The target is the cell division protein ZapA from Betaproteobacteria, with the sequence: MPYDLEGAAAFTALSKQLETTGLSRFELRRVGSIANAVEIQIEEGYGNSEAVMHLIKALYAVACTYEKARASKIAAVIKKMESLVSTMKA

The starting design is a minibinder of 91 residues: MSERRVREFVRRIVESFARRHPGSPDFHEVAGLAKTLIPYIVYGVSEEKFLRILGRLRAVLRPYPEYSDDLKRLLDMWIEASRERARREGR

The site on ZapA is largely helical. One stretch runs from R30 past I34, A37, I40 and Q41 to the acidic pair E43 and E44. A loop then presents Y46, and a further helical stretch contributes E50, A51, H54, L55, K57 and A58. The binder meets this surface with helices 2 and 3 and the loop between them.

All structures and binding changes described here come from computation, with nothing measured at the bench. Each round compares a mutant with the parent, meaning the best design up to that point.

## Round 1: K35N

In binder helix 2, K35 lies against target E50, A51 and H54 and forms a salt bridge with E50. With K35N, predicted binding is essentially unchanged, and the parent is kept. The asparagine reaches only A51, so the salt bridge appears dispensable in this background.

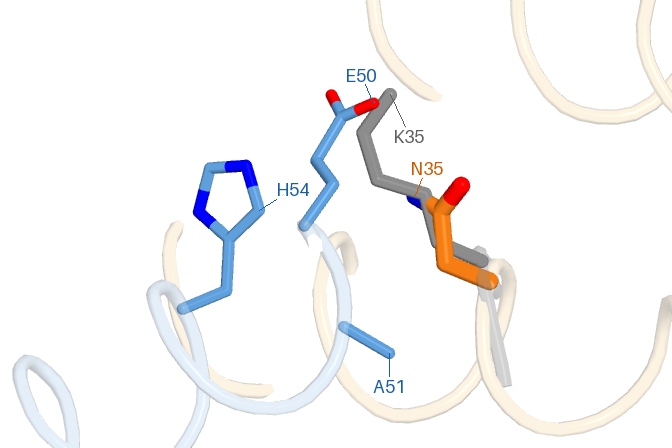
Binder mutation K35N, with the old side chain in gray, the new one in orange, and target E50, A51 and H54 in blue. These views use one predicted model apiece and draw its polar contacts as dashes; the text counts only contacts that most of the models share.

## Round 2: F27L

F27L replaces an aromatic residue of binder helix 2 that rests against target H54. Predicted binding is much weaker. The mutant cannot be placed reliably on ZapA, perhaps because a branched leucine is a poor substitute for a flat ring beside the histidine.

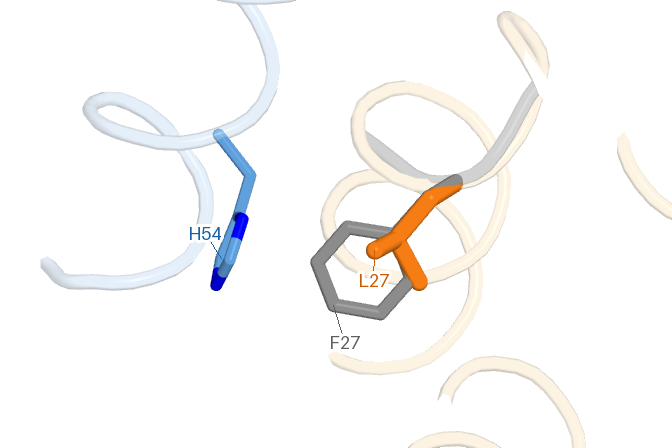
F27L beside target H54, with the mutant overlaid on the parent's pose.

## Round 3: I53V

I53V removes one carbon from a side chain in binder helix 3 that contacts target A37. The mutation is predicted to boost binding greatly, and this design becomes the parent. V53 only grazes target I40, but binder Y40 gains a hydrogen bond and close contact with target Q41. The smaller residue may let the helices settle so that Y40 fits better.

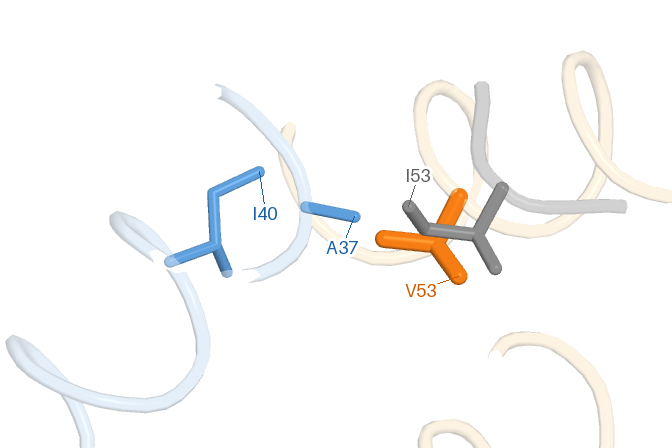
I53V with target A37 and I40.

## Round 4: F27S

On the new parent, F27S puts a small polar residue in place of the ring that meets target H54. Predicted binding is sharply reduced. Serine makes no lasting contact with ZapA, and binder Y40 loses its contact with target I40. Together with F27L, this suggests that the position needs the size or shape of the ring.

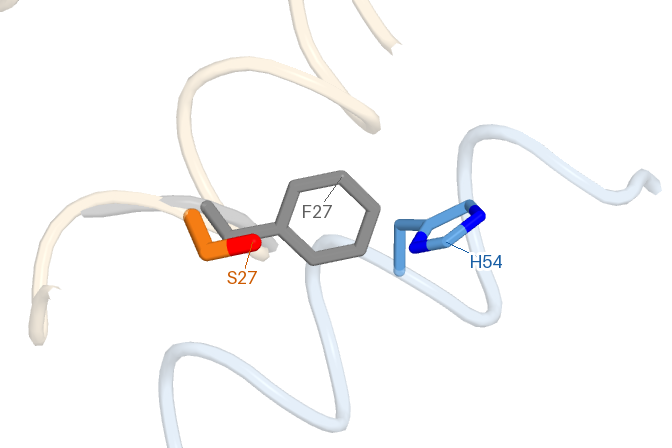
F27S next to target H54.

## Round 5: A34L

Binder A34, in helix 2, has no consistent contact with the target. Enlarging it through A34L is predicted to be very harmful. Leucine finds no target partner either, and binder Y40 no longer lies snugly against target Q41. Direct contacts at position 34 do not explain the result, although the added bulk might disturb the binder's own packing.

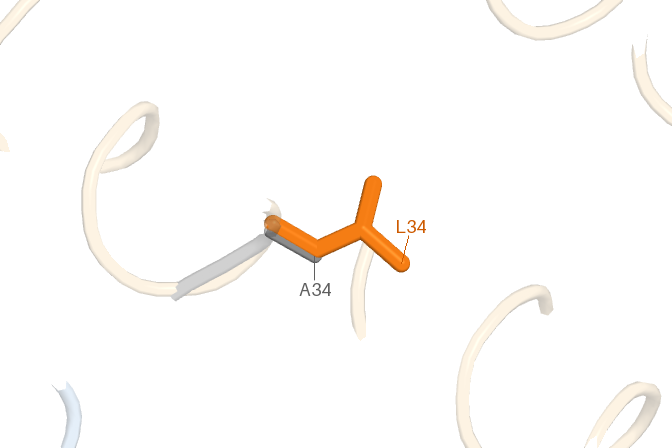
A34L, with no target residue near enough to be drawn.

## Round 6: P39W

P39W exchanges a compact proline in binder helix 2, which sits against target Y46, for the largest side chain. Predicted binding is far weaker, and the arrangement of the complex becomes uncertain. There is probably too little room for tryptophan beside the target loop.

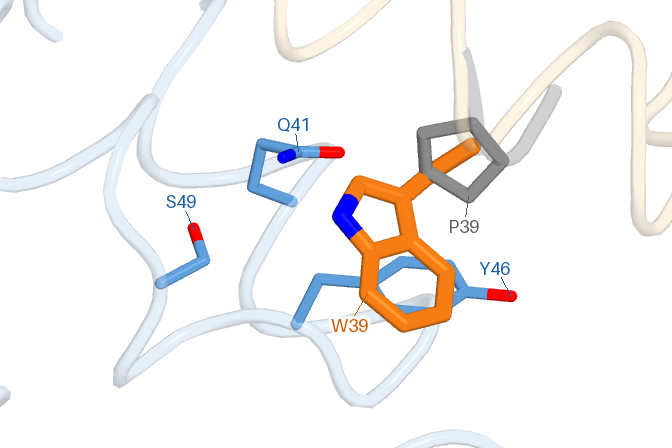
P39W superimposed on the parent's pose, with target Q41, Y46 and S49.

## Round 7: Y40R

Y40 of binder helix 2 contacts target I40 and Q41 and forms a hydrogen bond with the latter. Y40R is predicted to diminish binding severely, and no dependable bound structure emerges. Arginine can form hydrogen bonds, but its flexible, charged side chain likely cannot replace the broad surface of the tyrosine ring.

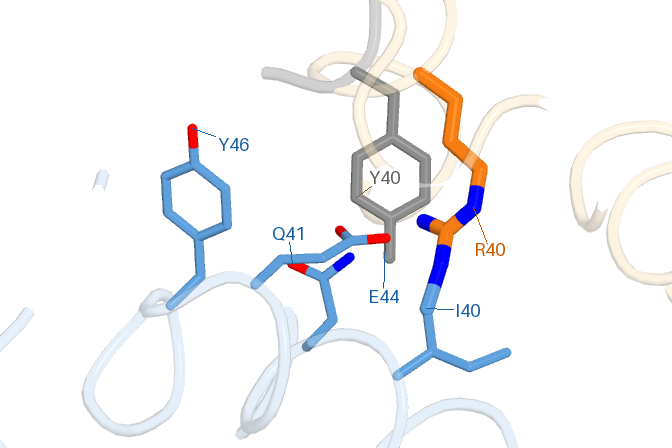
Y40R among target I40, Q41, E44 and Y46.

## Round 8: K35N

K35N is now made on the parent carrying V53, where the lysine still touches target E50, A51 and H54 and pairs with the charge of E50. Here predicted binding is greatly reduced. Asparagine again keeps only A51, and binder Y40 also loses the packing against target Q41 that arrived with I53V. The lysine may help sustain that improved fit, which would explain why its loss made little difference in round 1.

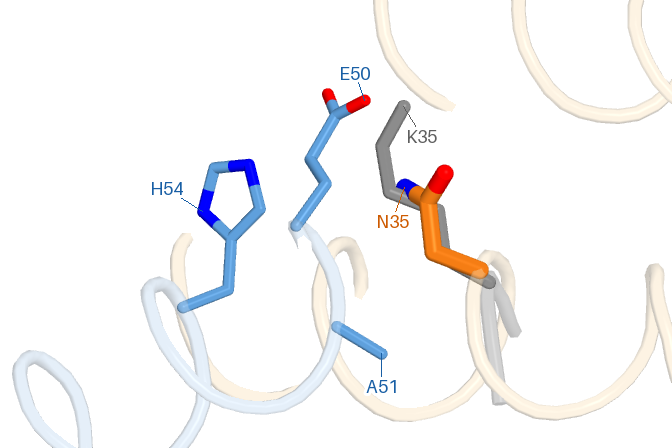
K35N with target E50, A51 and H54.

## Round 9: K49Q

K49, in binder helix 3, lies along target I40 and forms salt bridges with target E43 and E44. The neutralizing mutation K49Q is predicted to be highly harmful. The binder's position becomes poorly defined, plausibly because glutamine offers the acidic pair no positive charge.

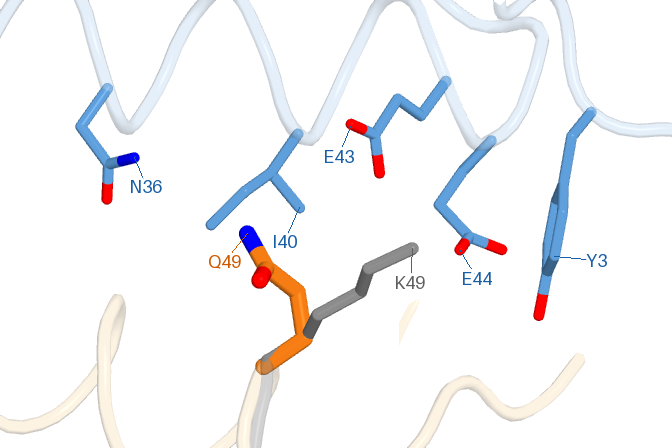
K49Q overlaid on the parent's pose, with target Y3, N36, I40, E43 and E44.

## Round 10: H28M

In binder helix 2, H28 forms a hydrogen bond with target H54 and nestles against H54, K57 and A58. After H28M, predicted binding is much weaker and the complex has no reliable geometry. Methionine supplies bulk but presumably cannot reproduce the ring's shape or its hydrogen bond.

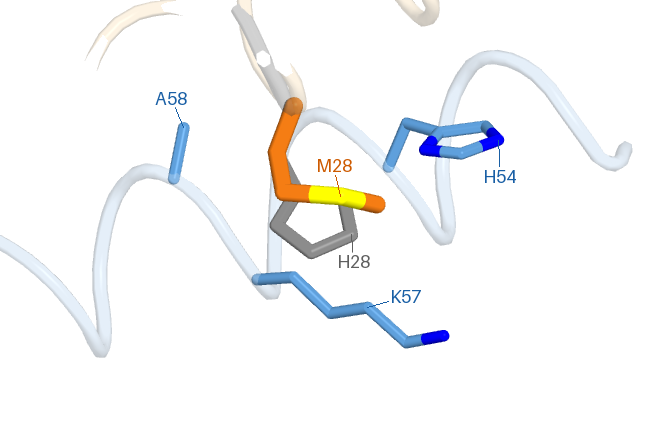
H28M placed in the parent's pose, beside target H54, K57 and A58.

## Round 11: K49I

K49I substitutes a branched hydrophobic residue for the binder lysine that spans target I40, E43 and E44. It is predicted to diminish binding greatly, leaving the bound orientation unresolved. Isoleucine might suit I40, but nonpolar contact alone seems unable to make up for the salt bridges.

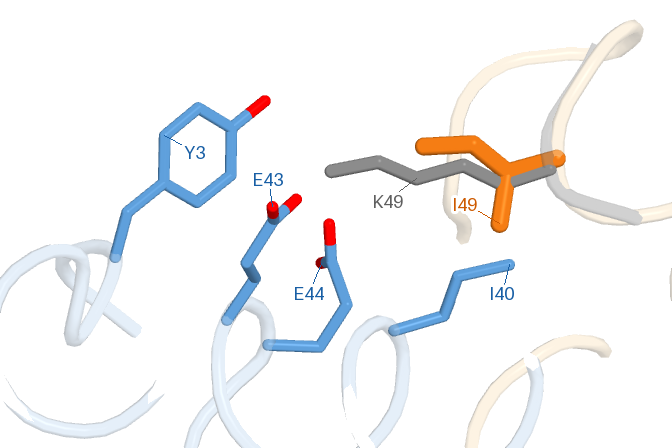
K49I superimposed on the parent's pose, with target Y3, I40, E43 and E44.

## Round 12: V45E

Binder V45 sits in the loop between helices 2 and 3, touching target E44. With V45E, predicted binding is strongly reduced. The new carboxylate lies near that of E44, and packing is lost both between binder Y40 and target Q41 and between binder K49 and target I40. Charge repulsion probably adds to the cost of losing the valine.

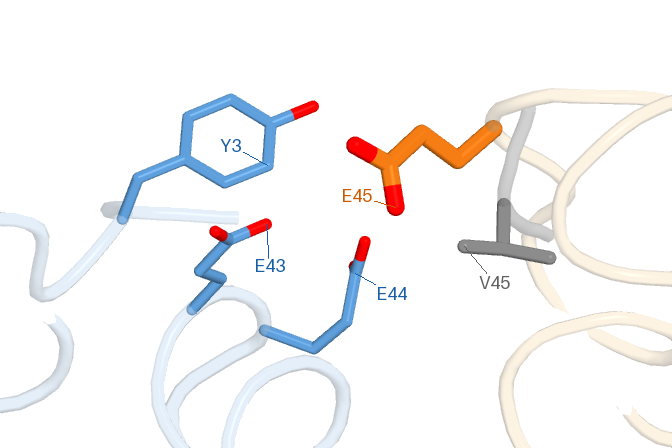
V45E near target Y3, E43 and E44.

## Round 13: Y43V

Y43V shortens a residue of binder helix 2 that only brushes target Y46. The mutation is predicted to be very harmful, and the binder has no well-defined placement. So light a contact does not account for the effect; the tyrosine may instead support the binder's local structure.

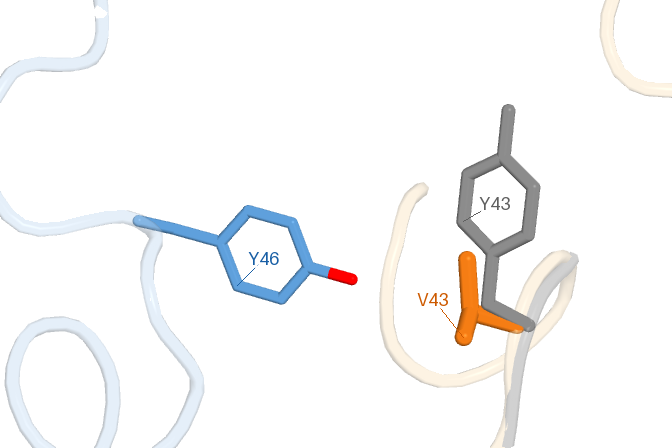
Y43V overlaid on the parent's pose, next to target Y46.

## Round 14: K49W

K49W introduces a large aromatic ring where the binder lysine meets target I40, E43 and E44. Predicted binding is far weaker, with no trustworthy model of the complex. Polar, aliphatic and aromatic replacements all fare alike here, which points to the positive charge as the missing feature.

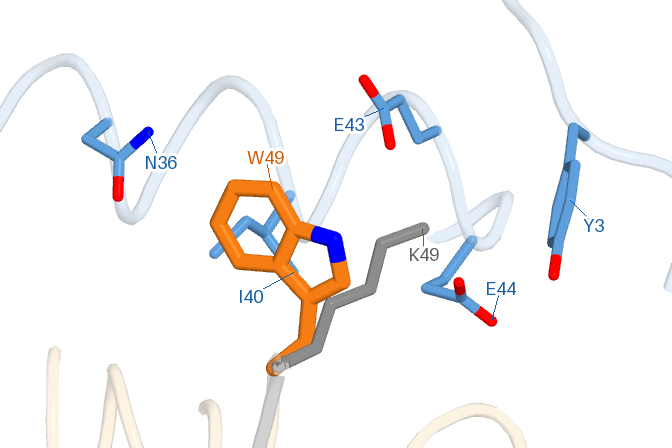
K49W placed in the parent's pose, with target Y3, N36, I40, E43 and E44.

## Round 15: V45A

V45A trims the binder loop residue that rests on target E44. Predicted binding is again much reduced. Alanine has no stable target contact, binder Y40 loses its packing with target I40 and Q41, and binder K49 slips from target I40. Since no charge is introduced, the valine's bulk itself seems to brace this region.

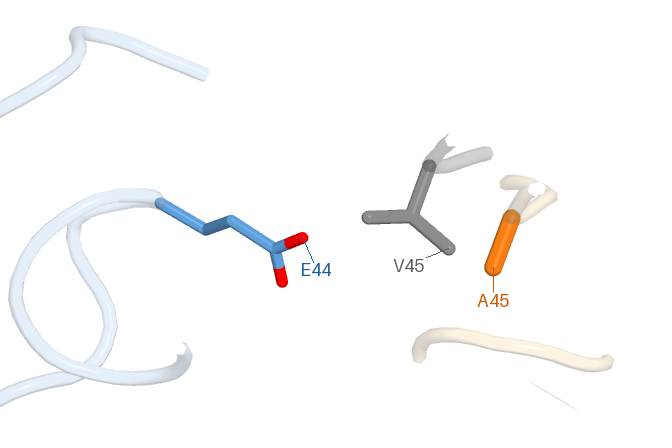
V45A beside target E44.

## Round 16: H28D

H28D places a short acidic residue where the binder histidine engages target H54, K57 and A58. The change is predicted to diminish binding sharply, and the binding mode is uncertain. Aspartate could in principle pair with K57, but like methionine it lacks the ring that appears to fit this spot.

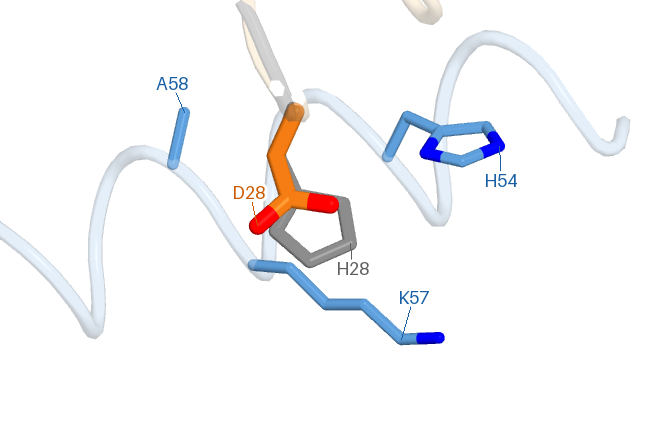
H28D superimposed on the parent's pose, with target H54, K57 and A58.

## Round 17: G32A

G32, in binder helix 2, makes only glancing contact with target A51, H54 and L55. When G32A adds a methyl group, predicted binding is much weaker and no convincing complex results. Alanine usually favors a helix more than glycine does, so the likely problem is crowding where the two proteins approach closely.

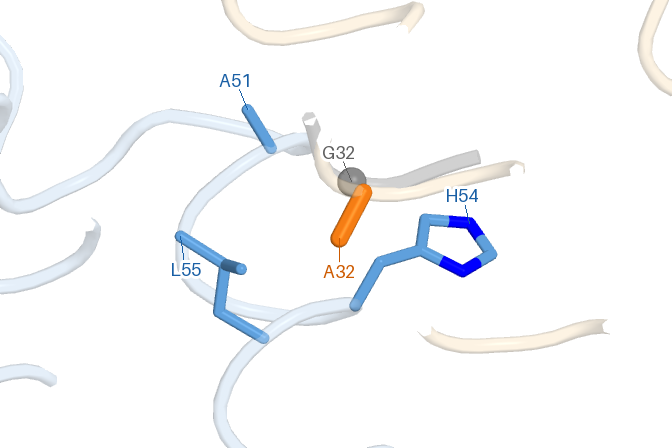
G32A facing target A51, H54 and L55.

## Round 18: R56H

In the parent, R56 of binder helix 3 touches target S33 and sits near the positive charge of target R30. With R56H, predicted binding is improved, and the mutation joins I53V in the new parent. Histidine keeps the S33 contact and adds one with target I34. Being shorter and mostly neutral, it probably also relieves repulsion from R30.

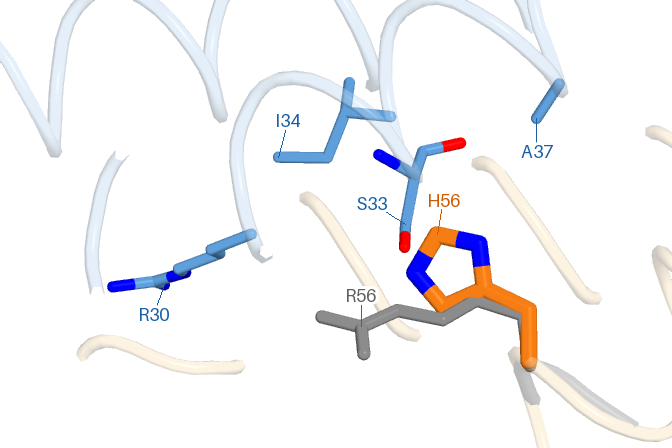
R56H with target R30, S33, I34 and A37.

## Round 19: G32A

G32A is repeated on the parent carrying H56, in which the glycine still skims target A51, H54 and L55. It is once more predicted to be very harmful, and the binder cannot be positioned with confidence. The change at position 56 apparently opens no room for a methyl group here.

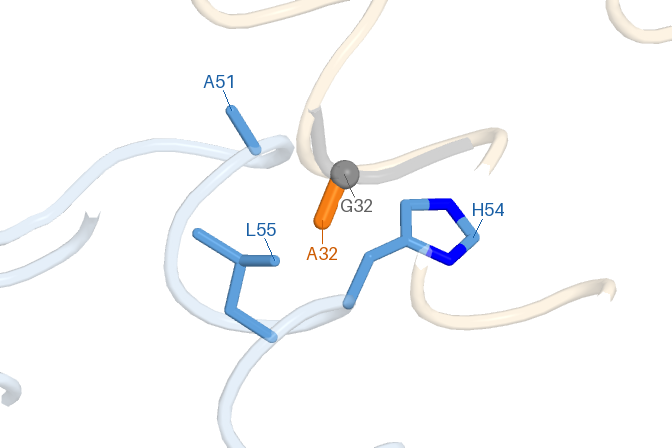
G32A overlaid on the parent's pose, with target A51, H54 and L55.

## What the predictions favor

The best design overall carries I53V and R56H. Its predicted binding is far stronger than that of the starting design, and its interface is modelled with confidence.

Its sequence is: MSERRVREFVRRIVESFARRHPGSPDFHEVAGLAKTLIPYIVYGVSEEKFLRVLGHLRAVLRPYPEYSDDLKRLLDMWIEASRERARREGR

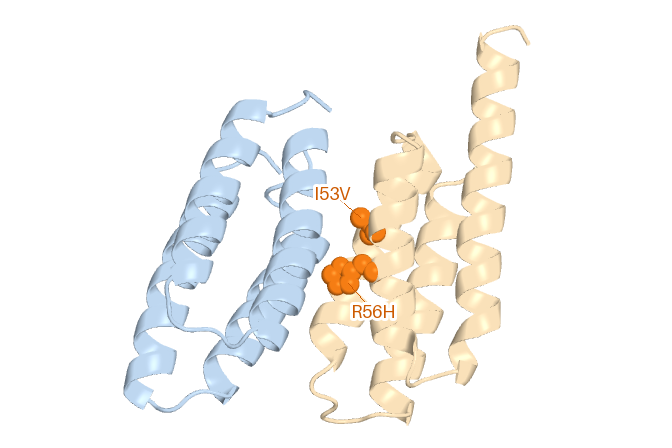
The whole final complex, with ZapA in pale blue, the binder in pale orange and the side chains changed by I53V and R56H as orange spheres.

Around target H54, the predictions favor a close fit by binder helix 2: an aromatic ring at position 27, a hydrogen-bonding histidine at 28 and glycine at 32. Lysine at 35, opposite target E50, matters once V53 is present. Further along, the helix does best with a compact proline at 39 and a tyrosine at 40, which in the best design contacts target I40, Q41 and Y46. Binder A34 and Y43 are also preferred over the replacements tried, despite having little or no direct contact with ZapA.

Beside target E43 and E44, the predictions favor a positively charged lysine at binder position 49, supported by a nonpolar valine at 45. Elsewhere in helix 3 they favor modest size, with valine at 53 and a largely neutral histidine at 56 against target S33 and I34. They argue against placing like charges near target R30 or E44, adding bulk at binder positions 32, 34 or 39, and giving up the rings at 27, 28, 40 or 43.